Engineer: The target is a Sel1 repeat family protein from Pseudomonadota: MPTYALLFALLFPASVHAQDGQDESDLSYKAYVHSDKRIKCLYGYAADKTGDHAAAVAIFEDCIRRWNDVYSMIWLAQLYETGVGVPKDLAQATALMRRGAHTNDDAAYARLARYHYGVALAEGRGTPQDIAQAKTWLRQAAQEGMREAGDYLDRLESAAP

The starting nanobody, numbered sequentially along its chain, is: QGQLVESGGGLVQPGGSLRLSCADAGDDFVIRTLAWYRQAPGKERELVARIDIDGGTNYADFVKGRFTISRDNAKSTLYLQMNSLKPEDTAMYYCARRLPSGKKKSKEYWGQGTRVTVSA

The predicted pose of the binder on its target:
Amino acid sequence: MPTYALLFALLFPASVHAQDGQDESDLSYKAYVHSDKRIKCLYGYAADKTGDHAAAVAIFEDCIRRWNDVYSMIWLAQLYETGVGVPKDLAQATALMRRGAHTNDDAAYARLARYHYGVALAEGRGTPQDIAQAKTWLRQAAQEGMREAGDYLDRLESAAP
Amino acid sequence: QGQLVESGGGLVQPGGSLRLSCADAGDDFVIRTLAWYRQAPGKERELVARIDIDGGTNYADFVKGRFTISRDNAKSTLYLQMNSLKPEDTAMYYCARRLPSGKKKSKEYWGQGTRVTVSA
Repeated sequence: MPTYALLFALLFPASVHAQDGQDESDLSYKAYVHSDKRIKCLYGYAADKTGDHAAAVAIFEDCIRRWNDVYSMIWLAQLYETGVGVPKDLAQATALMRRGAHTNDDAAYARLARYHYGVALAEGRGTPQDIAQAKTWLRQAAQEGMREAGDYLDRLESAAP
Repeated sequence: QGQLVESGGGLVQPGGSLRLSCADAGDDFVIRTLAWYRQAPGKERELVARIDIDGGTNYADFVKGRFTISRDNAKSTLYLQMNSLKPEDTAMYYCARRLPSGKKKSKEYWGQGTRVTVSA
């Protein structure tokens, strides 16, 4: 037994050690629901993926209220479509996609909302079916670079009488 | 583990200053809550300062305005500016990172620490 090894360990409190997961965090995603910093909207997704669906919904709702945040609209719509954290509600999901689609913004999320709203219209999901309007939204999303929107639009047009 | 690297510690006289740095090579630095802890020999580890995703800060009462925590997201680096140092600030200083907890509590990770000694 090397005496200097014991002394080294005692004198060098490497006894405070980098051990994986020693202390668990006492912060919750709920603490960020009312933050006035838009970056918190990323925590809505993180909360959902780690099982705090209530905090996820609350964060997304606050982000939509404060900033008309389309990222939050898309993720909250998915929660309504699956009934996770909120009762399943296809009409509410589609209403969020419609709101995102009408956002005057070329950000990638607005394009994605236009695509999803177009699909919802084409399929009559949470809204009465409207193929003509669906094609309009899908064409816009395709023109903005969404290949999936163009592929869907092609299938709709090849199926038309 | 092993992605947090503290530096900037050393020997300083009372009233002096040090700037601690913590390089974080991990992904998603921007969304992490970052903190400095310290542990003096024979004492429990204690929070010194915390900085959240939104830039909000929290300081232990003993700091009394002498230390400033900051983050540089572009460099993935956490800082602690320590002024008006006192002998009771002598400790090993650790940076830490975590995310908020969801259903399962998130883990907090620490580096190996940097030693600060304040003595005449």

Analyst: Every structure and effect here comes from a computed model of the interface, not from measurement.

Engineer: Round one is Pro100Tyr, in the binder's CDR3. The starting design has no reliable placement on the target, so the proline's contacts are unknown. Is the swap likely to harm binding?

Analyst: Yes, likely harmful. The variant has no reliable placement either, so contacts cannot explain the drop.

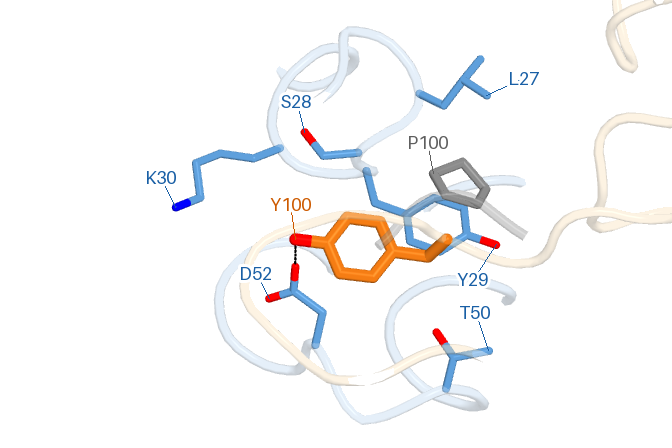
Binder swap Pro100Tyr, with the old side chain gray, the new one orange, and target residues including Leu27, Tyr29 and Thr50 blue. Here and below, any dashes link polar atoms that lie close in one sampled model; some don't hold up in repeat predictions, and the text doesn't count them.

Engineer: Pro100Ala replaces the same proline with a small side chain. Is binding up, down or flat?

Analyst: Down, in the prediction, with the pose still uncertain. A large and a small replacement both lose, which suggests that proline's rigid ring helps shape the loop.

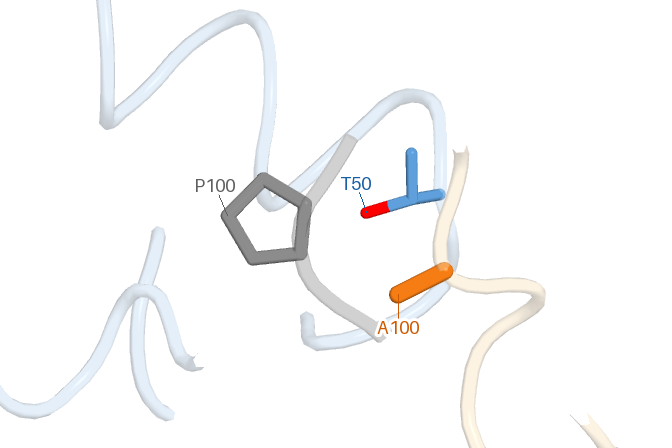
Binder swap Pro100Ala, shown with target Thr50.

Engineer: Tyr109Trp enlarges a CDR3 aromatic whose partners are also unknown. Does the nanobody bind better?

Analyst: No, it is predicted to bind worse. No dependable pose emerges to show why.

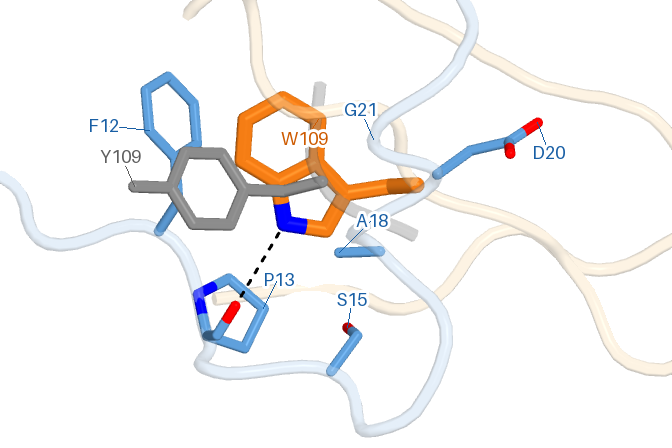
Binder swap Tyr109Trp, with target residues including Phe12, Ala18 and Asp20.

Engineer: Is Pro100Ile, again on the starting design, likely to be harmful?

Analyst: Yes, it is expected to weaken binding. Its contacts are unresolved, but a branched hydrophobic residue apparently cannot stand in for proline either.

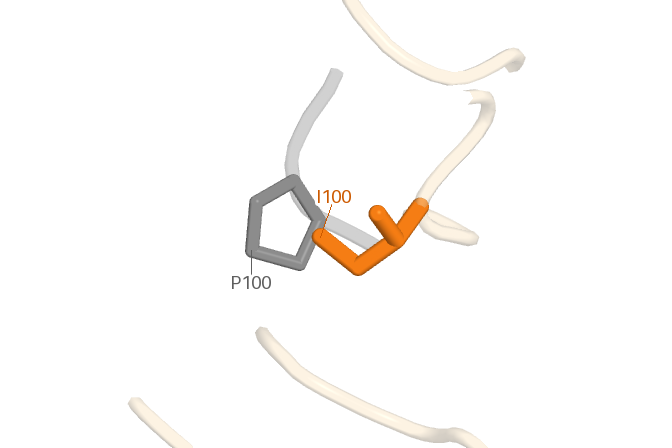
Binder swap Pro100Ile, with no target residue near enough to draw.

Engineer: Lys103Phe trades a CDR3 charge, with no established partner, for an aromatic ring. Up, down or flat?

Analyst: Predicted binding goes down. The placement remains too uncertain to supply a reason, and the starting design stays.

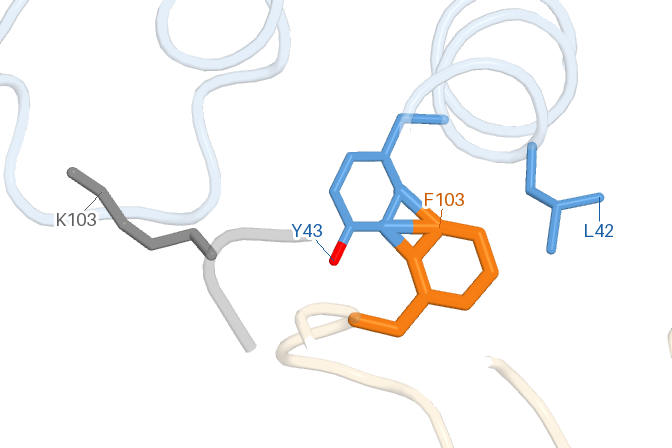
Binder swap Lys103Phe, shown with target Leu42 and Tyr43.

Engineer: Glu108Arg reverses a charge in CDR3, where the glutamate's contacts are likewise unknown. Does the nanobody bind better with it?

Analyst: Yes, modelled binding is better, and this becomes the best design so far. There is now a credible pose, in which Arg108 grazes target Asp20, Gly21 and Glu24. That acidic stretch plausibly repels glutamate and welcomes arginine.

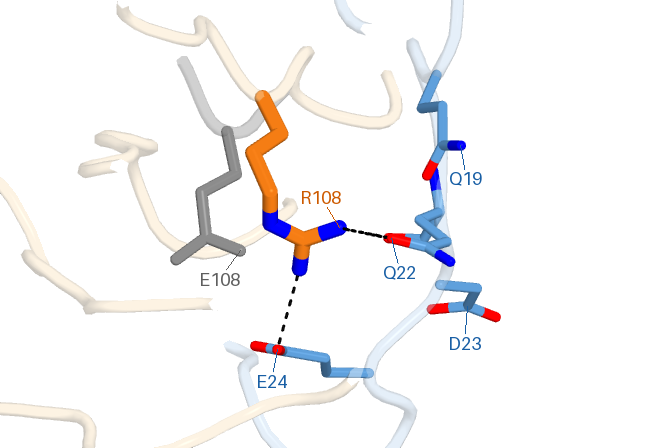
Binder swap Glu108Arg, shown with target Gln19, Gln22, Asp23 and Glu24.

Engineer: With Arg108 carried forward, Val30 in CDR1 rests against target Ile39. Is Val30Phe likely to hurt?

Analyst: Yes, the prediction is weaker binding, and the pose becomes uncertain. The ring may be too bulky for a contact that suits valine.

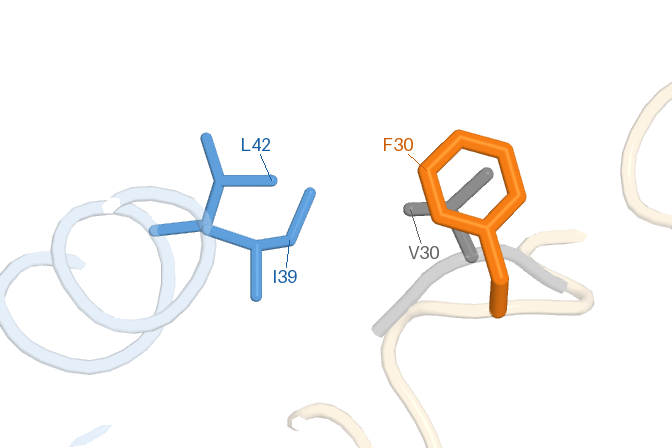
Binder swap Val30Phe, shown with target Ile39 and Leu42.

Engineer: Asp52 in CDR2 hydrogen-bonds to target Tyr32. Does Asp52Glu send binding up or down, or leave it flat?

Analyst: Far down, as computed, with no trustworthy pose left. The charge is unchanged, so the extra length is the likely problem.

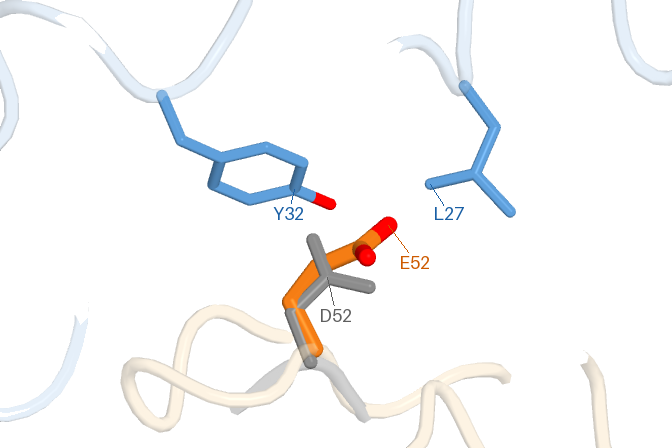
Binder swap Asp52Glu, shown with target Leu27 and Tyr32.

Engineer: Ser101 in CDR3 makes a backbone-to-backbone hydrogen bond with target Leu27. Is binding better with Ser101Met?

Analyst: No, it is predicted to be far worse, and the binder loses its clear placement. A long side chain may keep the two backbones from approaching closely.

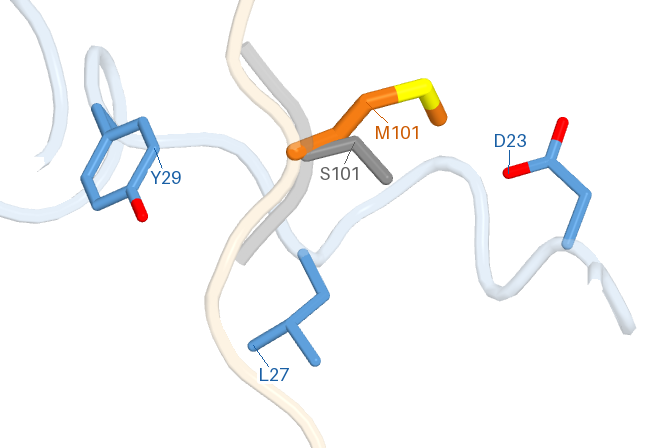
Binder swap Ser101Met, shown with target Asp23, Leu27 and Tyr29.

Engineer: Ile53 in CDR2 nestles against target Ile39 and Tyr43. Is Ile53Trp likely to be harmful?

Analyst: Yes, likely very harmful. The model cannot settle on a pose, perhaps because the broad, rigid indole does not fit against those helical residues.

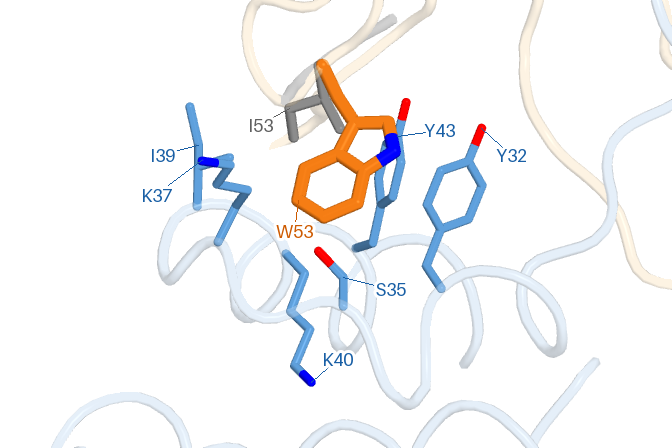
Binder swap Ile53Trp, with target residues including Tyr32, Ile39 and Tyr43.

Engineer: In the best design so far, binder Pro100 touches target Leu27, Ser28, Tyr29, Tyr32 and Tyr43, and its backbone hydrogen-bonds to Tyr29. Up, down or flat for Pro100Arg?

Analyst: Sharply down in the prediction, without a reliable pose. This largely aromatic patch probably favors a compact, rigid ring, which also fits the losses with tyrosine, alanine and isoleucine.

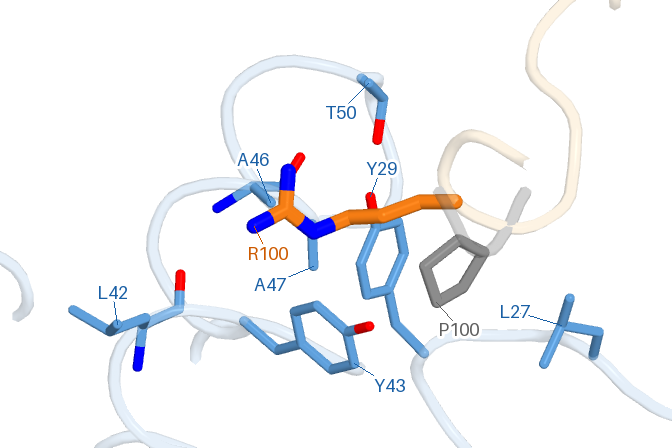
Binder swap Pro100Arg, with target residues including Leu27, Tyr29 and Tyr43.

Engineer: Ser101Gly removes the side chain where the binder's backbone pairs with target Leu27. Does that bind better?

Analyst: No, computed binding is worse, though the drop is smaller than with methionine. The pose is again uncertain. Glycine may loosen the loop, so this position seems to need something small but not too flexible.

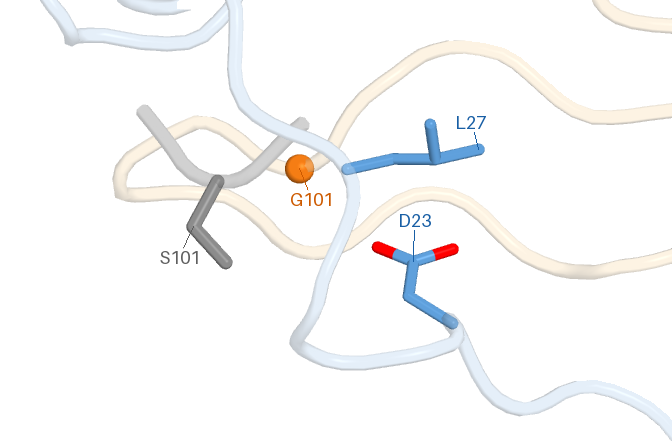
Binder swap Ser101Gly, shown with target Asp23 and Leu27.

Engineer: Asn58 in CDR2 has no consistent contact with the target. Is Asn58Lys likely to harm binding?

Analyst: No, it is predicted to help, and it joins Arg108 in the best design so far. Lys58 forms a salt bridge with target Asp26. Its length and positive charge probably let an idle position reach the acidic loop.

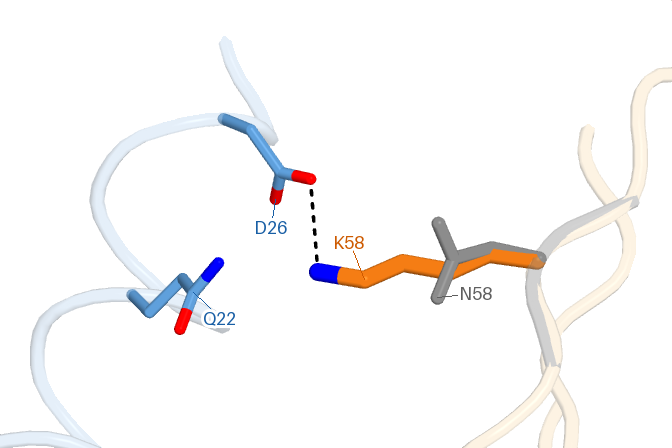
Binder swap Asn58Lys, shown with target Gln22 and Asp26.

Engineer: In that design, binder Ile53 lies against target Tyr32, Ile39 and Tyr43. Up, down or flat for Ile53Met?

Analyst: Up, by prediction, so the swap is kept. Met53 contacts target Lys37, Ile39, Lys40 and Tyr43. A flexible, unbranched chain may follow this surface better than isoleucine or bulky tryptophan. Elsewhere, binder Arg50 gains a hydrogen bond to the backbone of target Asp23, while binder Asp54 and Pro100 lose touch with target Lys37 and Leu27, respectively.

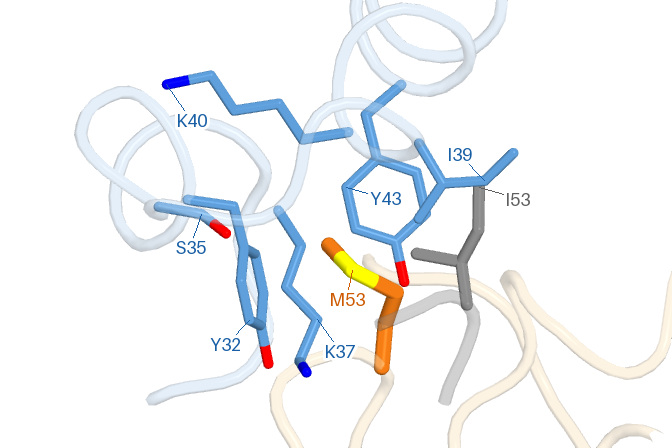
Binder swap Ile53Met, with target residues including Lys37, Ile39, Lys40 and Tyr43.

Engineer: Binder Asp52 now both touches and hydrogen-bonds to target Tyr32. Does the nanobody bind better with Asp52Asn?

Analyst: Yes, it is expected to bind better, and the swap stays. Asn52 still touches Tyr32 but lacks the hydrogen bond, so the local contacts do not explain the gain. Given the glutamate result, the position may need a short side chain and do better without charge.

The framework contacts shift too. Binder Tyr37 moves its hydrogen bond from target Asp23 to Asp20, and both it and binder Arg45 now meet target Ala18. Binder Thr33 loses contact with target Leu27, and in CDR3, Arg98 loses its salt bridge with target Glu24.

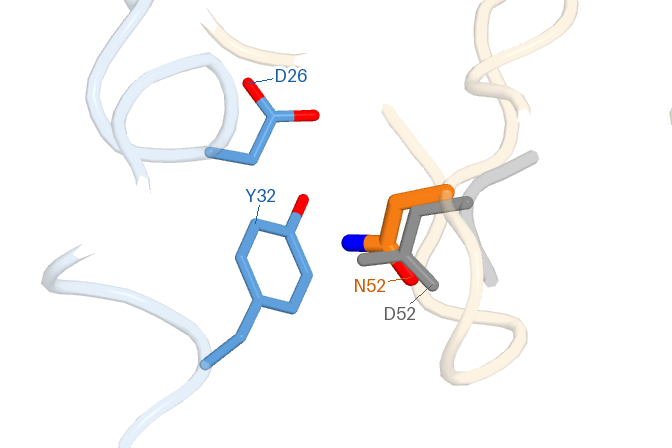
Binder swap Asp52Asn, shown with target Asp26 and Tyr32.

Engineer: Which design is best overall?

Analyst: Glu108Arg + Asn58Lys + Ile53Met + Asp52Asn, which has a confidently modelled interface and is predicted to bind far better than the start. Its sequence is: QGQLVESGGGLVQPGGSLRLSCADAGDDFVIRTLAWYRQAPGKERELVARINMDGGTKYADFVKGRFTISRDNAKSTLYLQMNSLKPEDTAMYYCARRLPSGKKKSKRYWGQGTRVTVSA

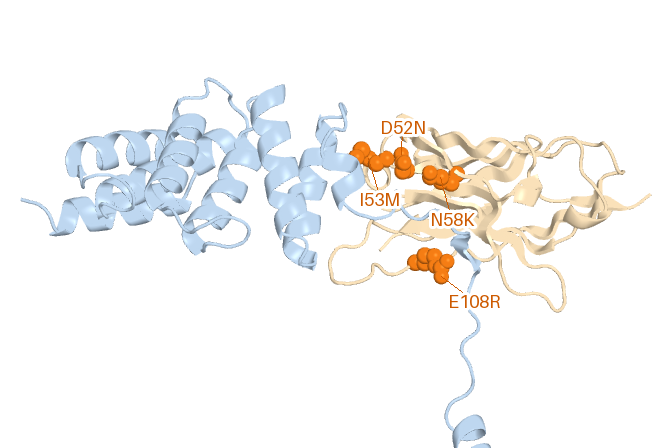
The whole final complex, with the target pale blue, the binder pale orange, and the side chains that differ from the start as orange spheres.

Engineer: What does this target want from a binder?

Analyst: The predictions favor positive charge facing the target's acidic stretch. In the final model, binder Arg108, Lys58 and Arg50 form salt bridges with target Asp20, Asp23 and Asp26, respectively, the lysine having changed partners.

They also favor closely fitted side chains around target Tyr29, Tyr32, Ile39 and Tyr43. On the binder, that means rigid proline at 100, flexible methionine at 53, compact valine at 30 and short, neutral asparagine at 52.

Backbone hydrogen bonds support the rest: binder Ser101 pairs with target Leu27, binder Lys103 and Lys104 with target Thr50, and framework Arg45 and Leu47 with target Gln19. The framework contacts, Arg50 and Lys104 are not tested by any swap.

The predictions argue against replacing the binder's Pro100, putting bulkier aromatics at 30, 53, 103 or 109, having glutamate at 52 or 108, and trading Ser101 for either a long side chain or none.